# Substitutions in a nanobody against a DUF6894 domain-containing protein

The target is a DUF6894 domain-containing protein from Methylobacteriaceae.

Target sequence, possibly a single domain of the protein: MLLYIDVVDGDTFTRDEDGLEFADLGEACAAAVALLPALARDAVQGPRRCAAMLREHERCIAAEIRDEAGAVLFRTRLRLDMEWPESGR

Starting nanobody, numbered sequentially rather than by an antibody scheme: EVQLVESGGGVVQPGGSLRLSCAASGFISNITAMYWYRQAAGIERELIASIFFHYLKNYVDSVKGRFTISRDNSENTMYLQMNSLRAEDTGLYYCAADVYSLEGGYADDDEYWGQGTLVTVSS

A model of the two together, with the target as the first chain:
């Protein structure tokens, strides 16, 4: 079945224009859940690898599965909370 | 298991173009992301481009606008189109893939690597 996986990473929304063939919705859900940790990993987009650059203390990445009619069938979200346990030095 | 084989490297002049290929075989239905890395002599490998599923692409600034990553799931092949090549693009180019598994309640991310293909940009 042809399904579309859209991604929200902070303020950035990326629409899946082409979709991908899955055997069923369960396979698509598993793929979407697996996607989020991969996206949270250090990507080529900007200097997010540096711990100092993550001083906002949280990152939220979400994926939504749409069918061809545009109905959202599944949502998943990863929230990463980060802190330095000793402020200052 | 996933096996990755790079091809398409060679010698080109500055300003030239090359297209690298990374053919995947094995259990390819579980590949969530594929990557291109490059390694110049005496330097650590650097991630230069990534593609998540079929469409969500990221690049380092030094290649953005010049390189294009793409994936053809029907051929199980990822590509890196390299345009406007520069001498600093010289290096060994590797593809890599993340494969997920949910065996026995474990989330296990295996990373697979190709052997590399050499790109030389030289007048």
């Amino acid at each position: 079945m042809l399904l579309y996986i859209d991604v929200v990473d902070g303020d950035t929304f990326t629409r899946d224009e082409d979709g991908l063939e899955f055997a069923d919705l369960g396979e698509a859900c598993a793929a979407a859940v697996a996607l989020l940790p991969a996206l949270a990993r250090d990507a080529v987009q900007g200097p997010r690898r540096c711990a100092a650059m993550l001083r906002e203390h949280e990152r939220c990445i979400a994926a939504e599965i749409r069918d061809e009619a545009g109905a959202v069938l599944f949502r998943t979200r990863l929230r990463l909370d980060m802190e330095w346990p000793e402020s200052g030095r | 298991e996933v096996q990755l084989v790079e091809s398409g490297g060679g010698v080109v002049q500055p300003g030239g173009s090359l297209r690298l290929s990374c053919a995947a075989s094995g259990f390819i239905s579980n590949i969530t992301a594929m990557y291109w890395y490059r390694q110049a002599a005496g330097i650590e490998r650097e991630l230069i481009a990534s593609i998540f599923f079929h469409y969500l692409k990221n690049y380092v600034d030094s290649v953005k606008g010049r390189f294009t990553i793409s994936r053809d799931n029907s051929e199980n092949t990822m590509y890196l189109q390299m345009n406007s090549l520069r001498a600093e693009d010289t290096g060994l180019y590797y593809c890599a893939a993340d494969v997920y598994s949910l065996e026995g309640g474990y989330a296990d991310d295996d990373e697979y690597w190709g052997q590399g293909t050499l790109v030389t940009v030289s007048s």

All structures and binding outcomes here are computational predictions, and none has been measured.

Trial 1. The starting nanobody serves as the reference and receives Ser50Asp and Tyr59Phe, at two CDR2 positions that make no consistent contact with the target. The variant's interaction is predicted to keep about the strength of the reference, and neither substitution is retained. Phe59 stays clear of the target, Asp50 sits near the like charge of target Asp42, and binder Thr32 picks up a contact with target Ala34. Neighboring carboxylates tend to repel, so any cost here is presumably small or offset.

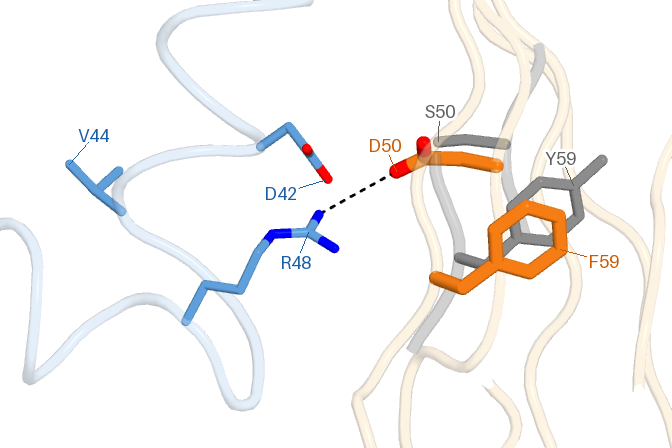
Ser50Asp and Tyr59Phe, with old side chains in gray, new ones in orange, and target Asp42, Val44 and Arg48 in blue. These views use one predicted model apiece and draw its polar contacts as dashes; the discussion ignores those that don't recur across predictions.

Trial 2. Leu56Ser changes a CDR2 residue that rests against target Val7, Thr14 and Leu39. In the modelled complex this is an affinity-reducing change, so Leu56 stays. The variant cannot be placed reliably on the target, which leaves its contacts unknown. Serine is short and polar, and it probably fails to cover the largely nonpolar patch that leucine shields from water.

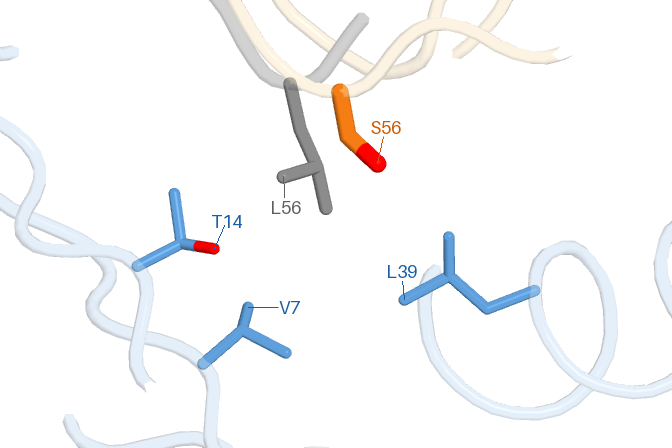
Leu56Ser, shown with target Val7, Thr14 and Leu39.

Trial 3. Asn58Ser shortens a CDR2 side chain that has no regular partner on the target in this reference. It yields a binder expected to grip about as firmly as the reference, and it is not adopted. Ser58 only grazes target Asp42. Exchanging one small polar residue for another at the edge of the interface apparently changes little.

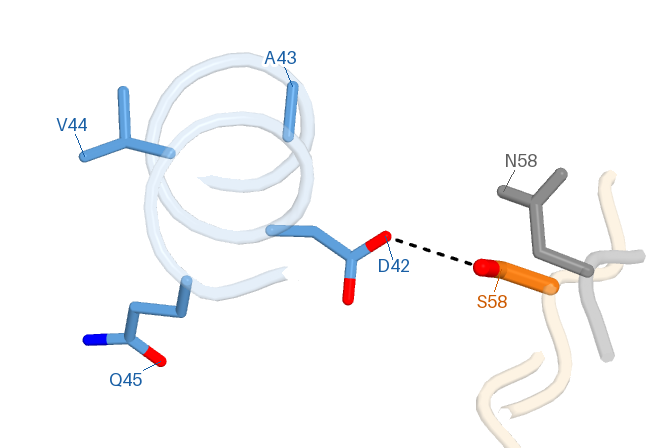
Asn58Ser, shown with the target stretch from Asp42 to Gln45.

Trial 4. Leu102Trp puts a large aromatic side chain in CDR3, where leucine just brushes target Ala30. The variant's predicted affinity seems much the same as that of the reference, which keeps Leu102. Trp102 lies against target Gly26, Glu27 and Ala30. The contacts do not explain why this wider footprint brings no gain, but they show that touching more of the target need not improve a design.

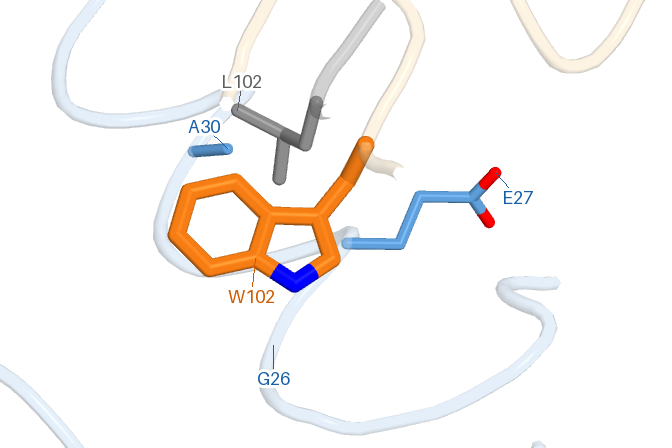
Leu102Trp with target Gly26, Glu27 and Ala30, the old binder superimposed on the new pose.

Trial 5. His54Met and Tyr55Arg replace adjacent CDR2 residues. His54 hydrogen-bonds to target Asp16 and lies against Gly19 and Leu20, while Tyr55 hydrogen-bonds to the backbone of target Ile5 and contacts Thr14 and Asp16. The computed call is weakened binding relative to the reference, and the pair is dropped. No dependable bound structure emerges. Losing the original hydrogen bonds and ring contacts is a plausible cause, though the two effects cannot be separated.

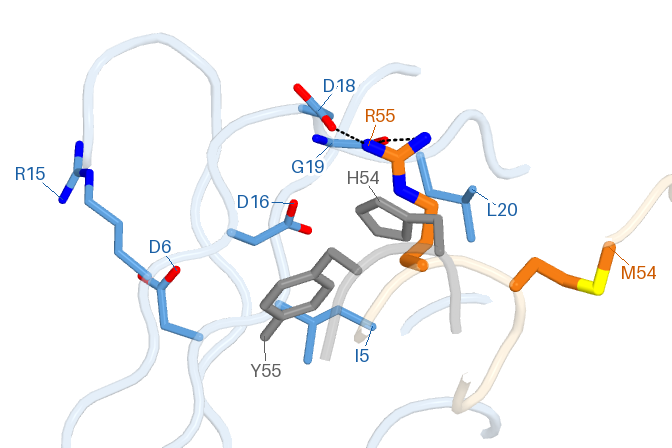
His54Met and Tyr55Arg, with target residues including Ile5, Asp16, Gly19 and Leu20.

Trial 6. His54Asn and Tyr55Met alter the same binder residues, the hydrogen-bond partners of target Asp16 and the Ile5 backbone. The modelled interaction loses strength against the reference, which is unchanged. How this variant sits on the target is uncertain. Asparagine can sometimes mimic a histidine hydrogen bond, but methionine has neither the ring nor the hydroxyl of tyrosine, so the pair may lack the shape and polar groups that this surface suits.

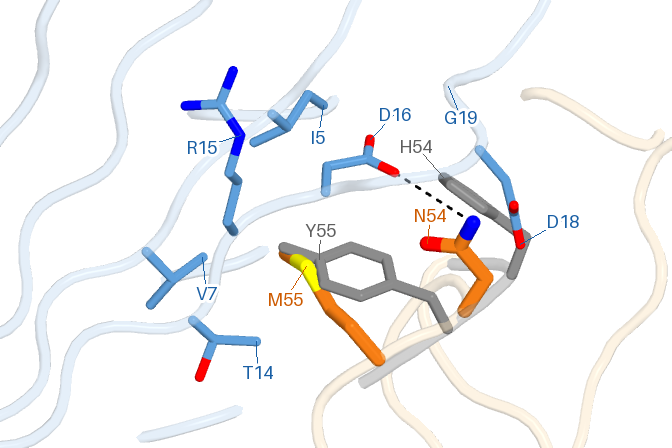
His54Asn and Tyr55Met, with target residues including Ile5, Thr14, Asp16 and Gly19.

Trial 7. Phe52Leu changes a CDR2 residue lying against target Leu35, Ala38 and Leu39, and Asp109Ala changes a CDR3 residue with no persistent target contact. Together they are predicted to be an affinity-neutral change, and neither is carried forward. Leu52 reaches the same target residues as phenylalanine, while Ala109 remains unengaged. This suggests that a bulky, branched hydrophobic side chain can stand in for the ring on this part of the target helix.

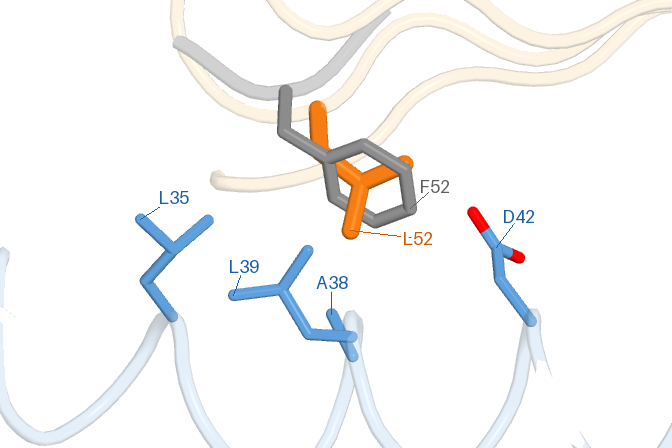
Phe52Leu, shown with target Leu35, Ala38, Leu39 and Asp42.

Trial 8. Tyr55Arg is paired with Tyr100Trp. Binder Tyr55 bonds to the backbone of target Ile5 and touches Thr14 and Asp16, while Tyr100, in CDR3, covers target Ala30, Ala31 and Ala34. The resulting binder is expected to grip less firmly than the reference and is set aside. Its contacts cannot be read with confidence. Arg55 also appears in trial 5, which casts suspicion on it, although the larger ring at position 100 could contribute.

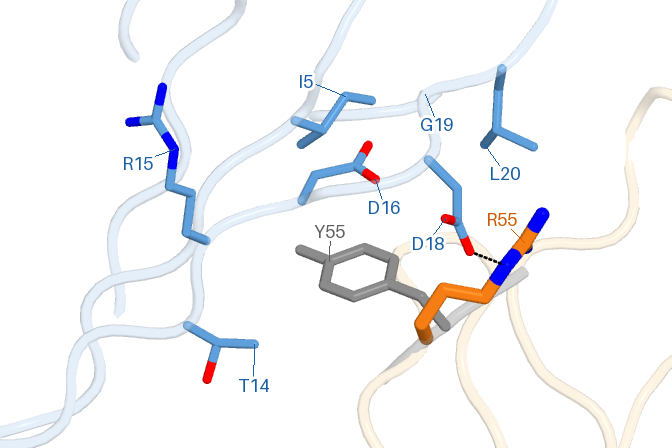
Tyr55Arg, with target residues including Ile5, Thr14, Arg15 and Asp16.

Trial 9. Tyr55Trp and Asn58Phe both add bulk to CDR2, where Tyr55 meets target Ile5, Thr14 and Asp16 and Asn58 has no settled contact. The variant's computed affinity appears lower than that of the reference, so both are discarded. The prediction offers no trustworthy arrangement of the complex. Tryptophan is aromatic but places its hydrogen-bond donor differently from tyrosine and may miss the target backbone; crowding by Phe58 is another possibility.

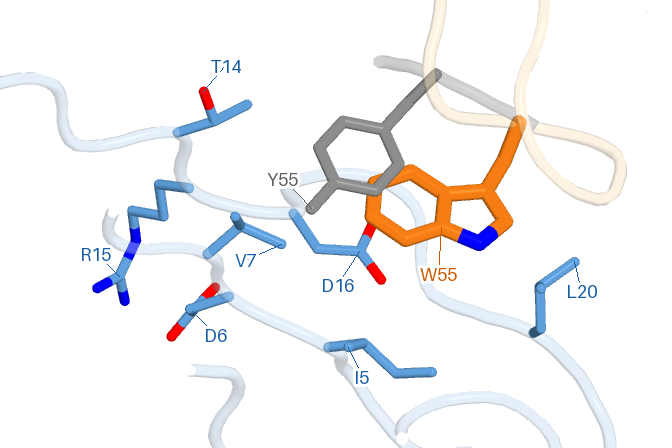
Tyr55Trp, with target residues including Ile5, Val7, Thr14 and Asp16.

Trial 10. Phe52Thr replaces the binder ring that meets target Leu35, Ala38 and Leu39, and His54Tyr replaces the one that meets target Asp16, Gly19 and Leu20. Binding is predicted to be weakened relative to the reference, and neither substitution is kept. The binding mode is unresolved. Threonine may be too small and polar for the helix patch, and tyrosine may be too long to reproduce the histidine's hydrogen bond. Either could account for the result.

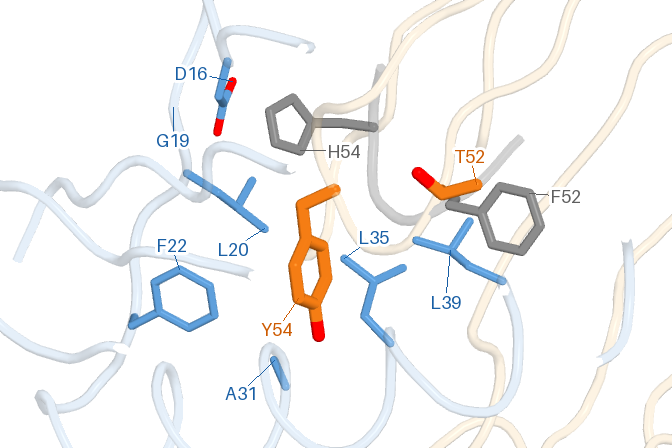
Phe52Thr and His54Tyr, with target residues including Asp16, Leu20, Leu35 and Leu39.

Trial 11. Phe52Met is a single substitution at the binder position facing target Leu35, Ala38 and Leu39. The predicted interaction loses strength against the reference, so Phe52 remains. No convincing placement is available to show what methionine touches. Since leucine is tolerated in trial 7, hydrophobicity alone seems insufficient. A ring or a branched side chain may fill this site better than a slender, flexible one.

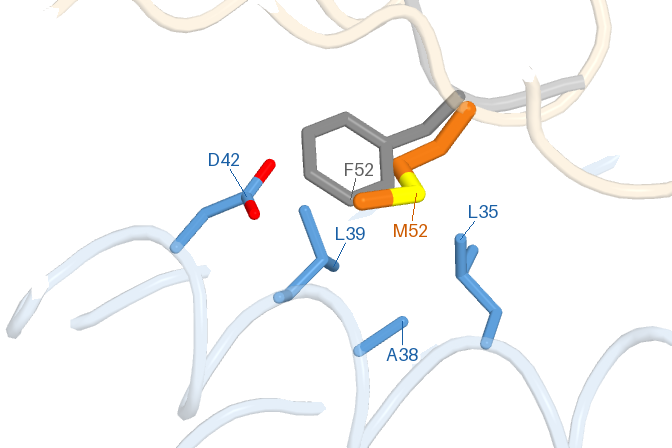
Phe52Met, shown with target Leu35, Ala38, Leu39 and Asp42.

Trial 12. Phe52Ala trims the binder side chain over target Leu35, Ala38 and Leu39, and Tyr100Phe removes the hydroxyl from the ring over target Ala30, Ala31 and Ala34. For the modelled complex the pair is affinity-reducing, and the reference stands. The variant takes up no well-defined position. Alanine probably leaves a gap against the target leucines, but a role for the lost hydroxyl cannot be excluded.

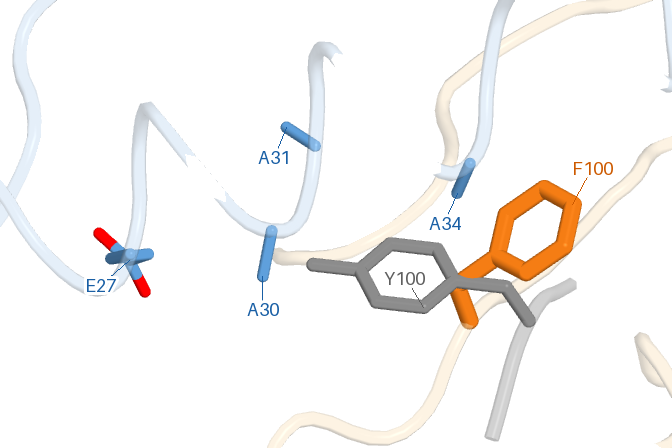
Tyr100Phe, shown with target Glu27, Ala30, Ala31 and Ala34.

Trial 13. Leu56Gly removes the binder side chain that meets target Val7, Thr14 and Leu39, while Tyr100Phe again alters the ring on the target's alanine patch. This yields a binder predicted to hold the target less firmly than the reference, and it goes no further. Its bound geometry is unclear. Glycine gives up nonpolar contact and loosens the backbone, so trial 2 makes it a reasonable suspect. The effect of Tyr100Phe alone remains unknown.

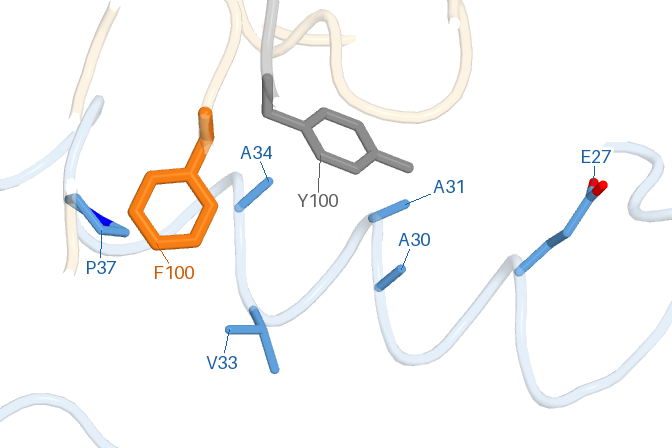
Tyr100Phe, with target residues including Ala30, Ala31, Val33 and Ala34.

Trial 14. Tyr59Arg and Tyr100Asn replace two binder tyrosines, the first without a stable target contact and the second covering target Ala30, Ala31 and Ala34. Seemingly, the variant's predicted affinity is lower than that of the reference, and both tyrosines stay. No reliable contacts can be assigned. A small amide is probably a poor cover for alanine methyl groups, although the new charge at binder position 59 may also matter.

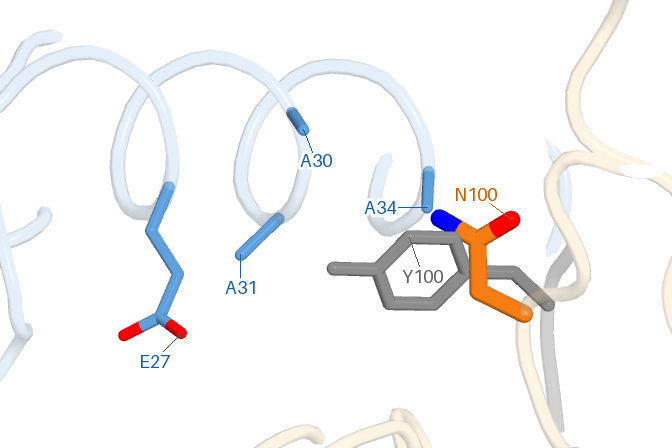
Tyr100Asn with target Glu27, Ala30, Ala31 and Ala34, the variant superimposed on the earlier design's pose.

Trial 15. Phe53Lys changes a CDR2 residue nestled against target Ile5, Ala31 and Leu35, and Tyr100Leu changes the CDR3 ring on target Ala30, Ala31 and Ala34. The computed verdict is weaker binding than the reference, so the pair is rejected. The complex is too uncertain to interpret in detail. Putting a charged lysine among nonpolar residues is likely to be costly, and leucine may cover the alanines less well than a flat ring.

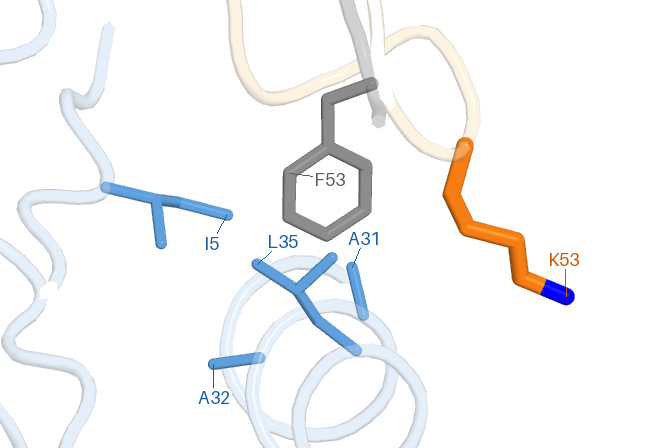
Phe53Lys, shown with target Ile5, Ala31, Ala32 and Leu35.

Trial 16. Ser29Arg in CDR1 and Ala107Val in CDR3 enlarge two small residues, neither of which consistently reaches the target. The modelled interaction gains strength over the reference, and this variant becomes the new reference. Arg29 makes glancing contact with target Glu27, as Val107 does with target Ala34. Charge attraction and a little extra nonpolar surface could each help, but such light contacts explain the gain only partly, and neither substitution can be credited alone.

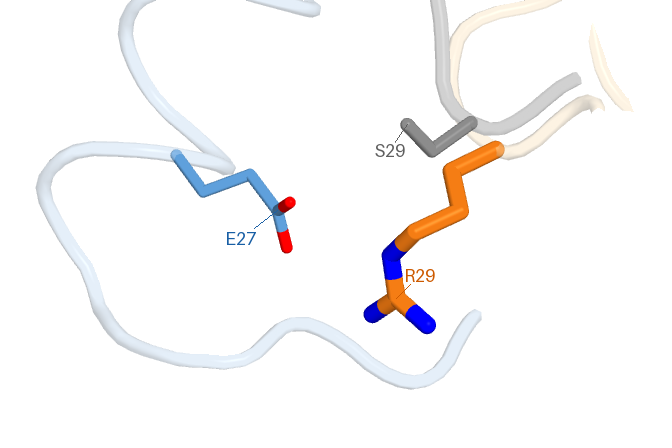
Ser29Arg, shown with target Glu27.

Trial 17. Asn58Val and Tyr100His are made in the updated reference, where binder Asn58 now hydrogen-bonds to target Asp42 and Tyr100 still covers target Ala30, Ala31 and Ala34. The pair is predicted to reduce affinity and is not kept. Val58 touches Asp42 without the hydrogen bond, His100 reaches only Ala34, and binder Leu102 gains a contact with target Gly26. Both the missing bond and the reduced cover of the alanine patch are plausible causes.

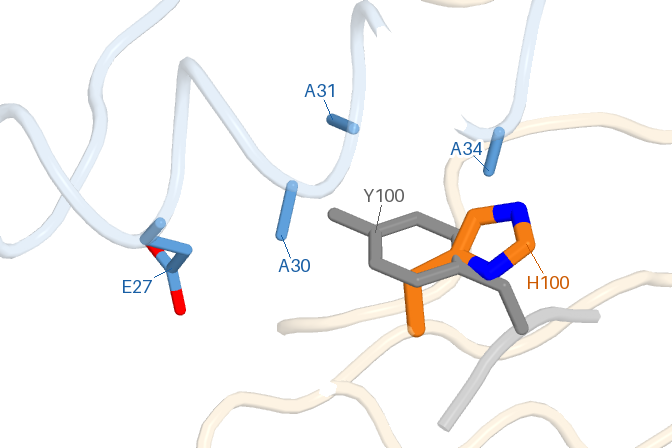
Tyr100His, shown with target Glu27, Ala30, Ala31 and Ala34.

Trial 18. Phe53Met, made alone, replaces the binder ring that contacts target Ile5, Ala31 and Leu35. It yields a binder expected to grip more firmly than the reference, and it is carried forward with Arg29 and Val107. Met53 contacts only target Leu35 in this structure, so added contact does not explain the result. A flexible nonpolar chain may fit between the target's strand and helix with less strain. The same exchange has the opposite outcome at binder position 52, a reminder that adjacent sites can prefer different shapes.

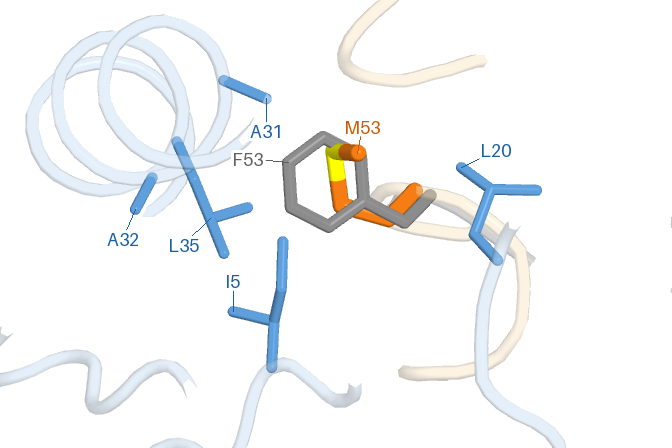
Phe53Met, with target residues including Ile5, Ala31 and Leu35.

Trial 19. Thr32Val changes a CDR1 residue that now rests on target Ala34, and Asp109Val changes a CDR3 residue that skims target Arg41. The variant's computed affinity appears higher than that of the reference, and both substitutions are kept. Val32 contacts target Ala34 and Leu35, Val109 contacts Ala34, and binder Val107 gains a contact with target Ala30. Replacing a hydroxyl and a carboxylate with nonpolar groups probably suits this alanine-rich helix face, though the share of each is unknown.

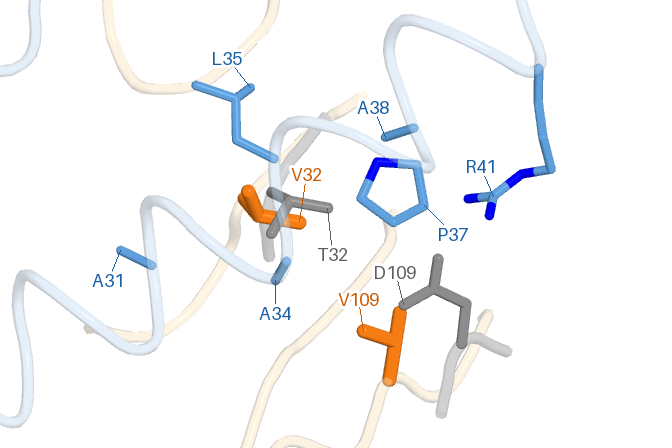
Thr32Val and Asp109Val, with target residues including Ala34, Leu35 and Arg41.

The best design of the series is the trial 19 variant, carrying Ser29Arg, Thr32Val, Phe53Met, Ala107Val and Asp109Val. It ranks far above the starting nanobody in predicted binding, and its interface is modelled with moderate confidence.

Final nanobody sequence: EVQLVESGGGVVQPGGSLRLSCAASGFIRNIVAMYWYRQAAGIERELIASIFMHYLKNYVDSVKGRFTISRDNSENTMYLQMNSLRAEDTGLYYCAADVYSLEGGYVDVDEYWGQGTLVTVSS

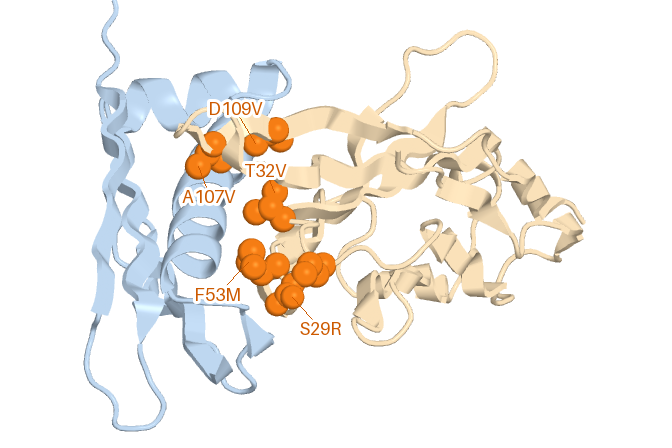
The whole final complex, with the target in pale blue, the binder in pale orange and the side chains that differ from the start as orange spheres.

The predictions favor a binder that covers the target's helical face from Ala30 to Leu39 with nonpolar side chains. In CDR2, position 52 does well with phenylalanine and appears to tolerate leucine, while position 53 prefers methionine to phenylalanine and meets target Ala31 and Leu35 in the final complex. Binder Tyr100 spreads its ring across target Ala30, Ala31 and Ala34, and valines at binder positions 32, 107 and 109 gather around Ala34. Binder Leu56 extends the cover onto the target's strands at Val7 and Thr14.

Around this core, the favored design matches polar groups to specific partners. Binder His54 hydrogen-bonds to target Asp16, Tyr55 to the backbone of target Ile5, and Asn58 to target Asp42. The final model also has salt bridges from binder Arg29 to target Glu27 and from binder Asp98, which is never varied, to target Arg41.

The predictions argue most directly against methionine at binder position 52 and serine at position 56. Paired substitutions also suggest avoiding small residues at 52, lysine at 53 and glycine at 56. His54, Tyr55 and Tyr100 are best left in place, since every variant that replaces one ranks lower, although none is changed alone. Extra bulk at binder position 102 brings no predicted benefit, so the favored approach is to preserve the hydrogen bonds and fit nonpolar side chains closely to the helix.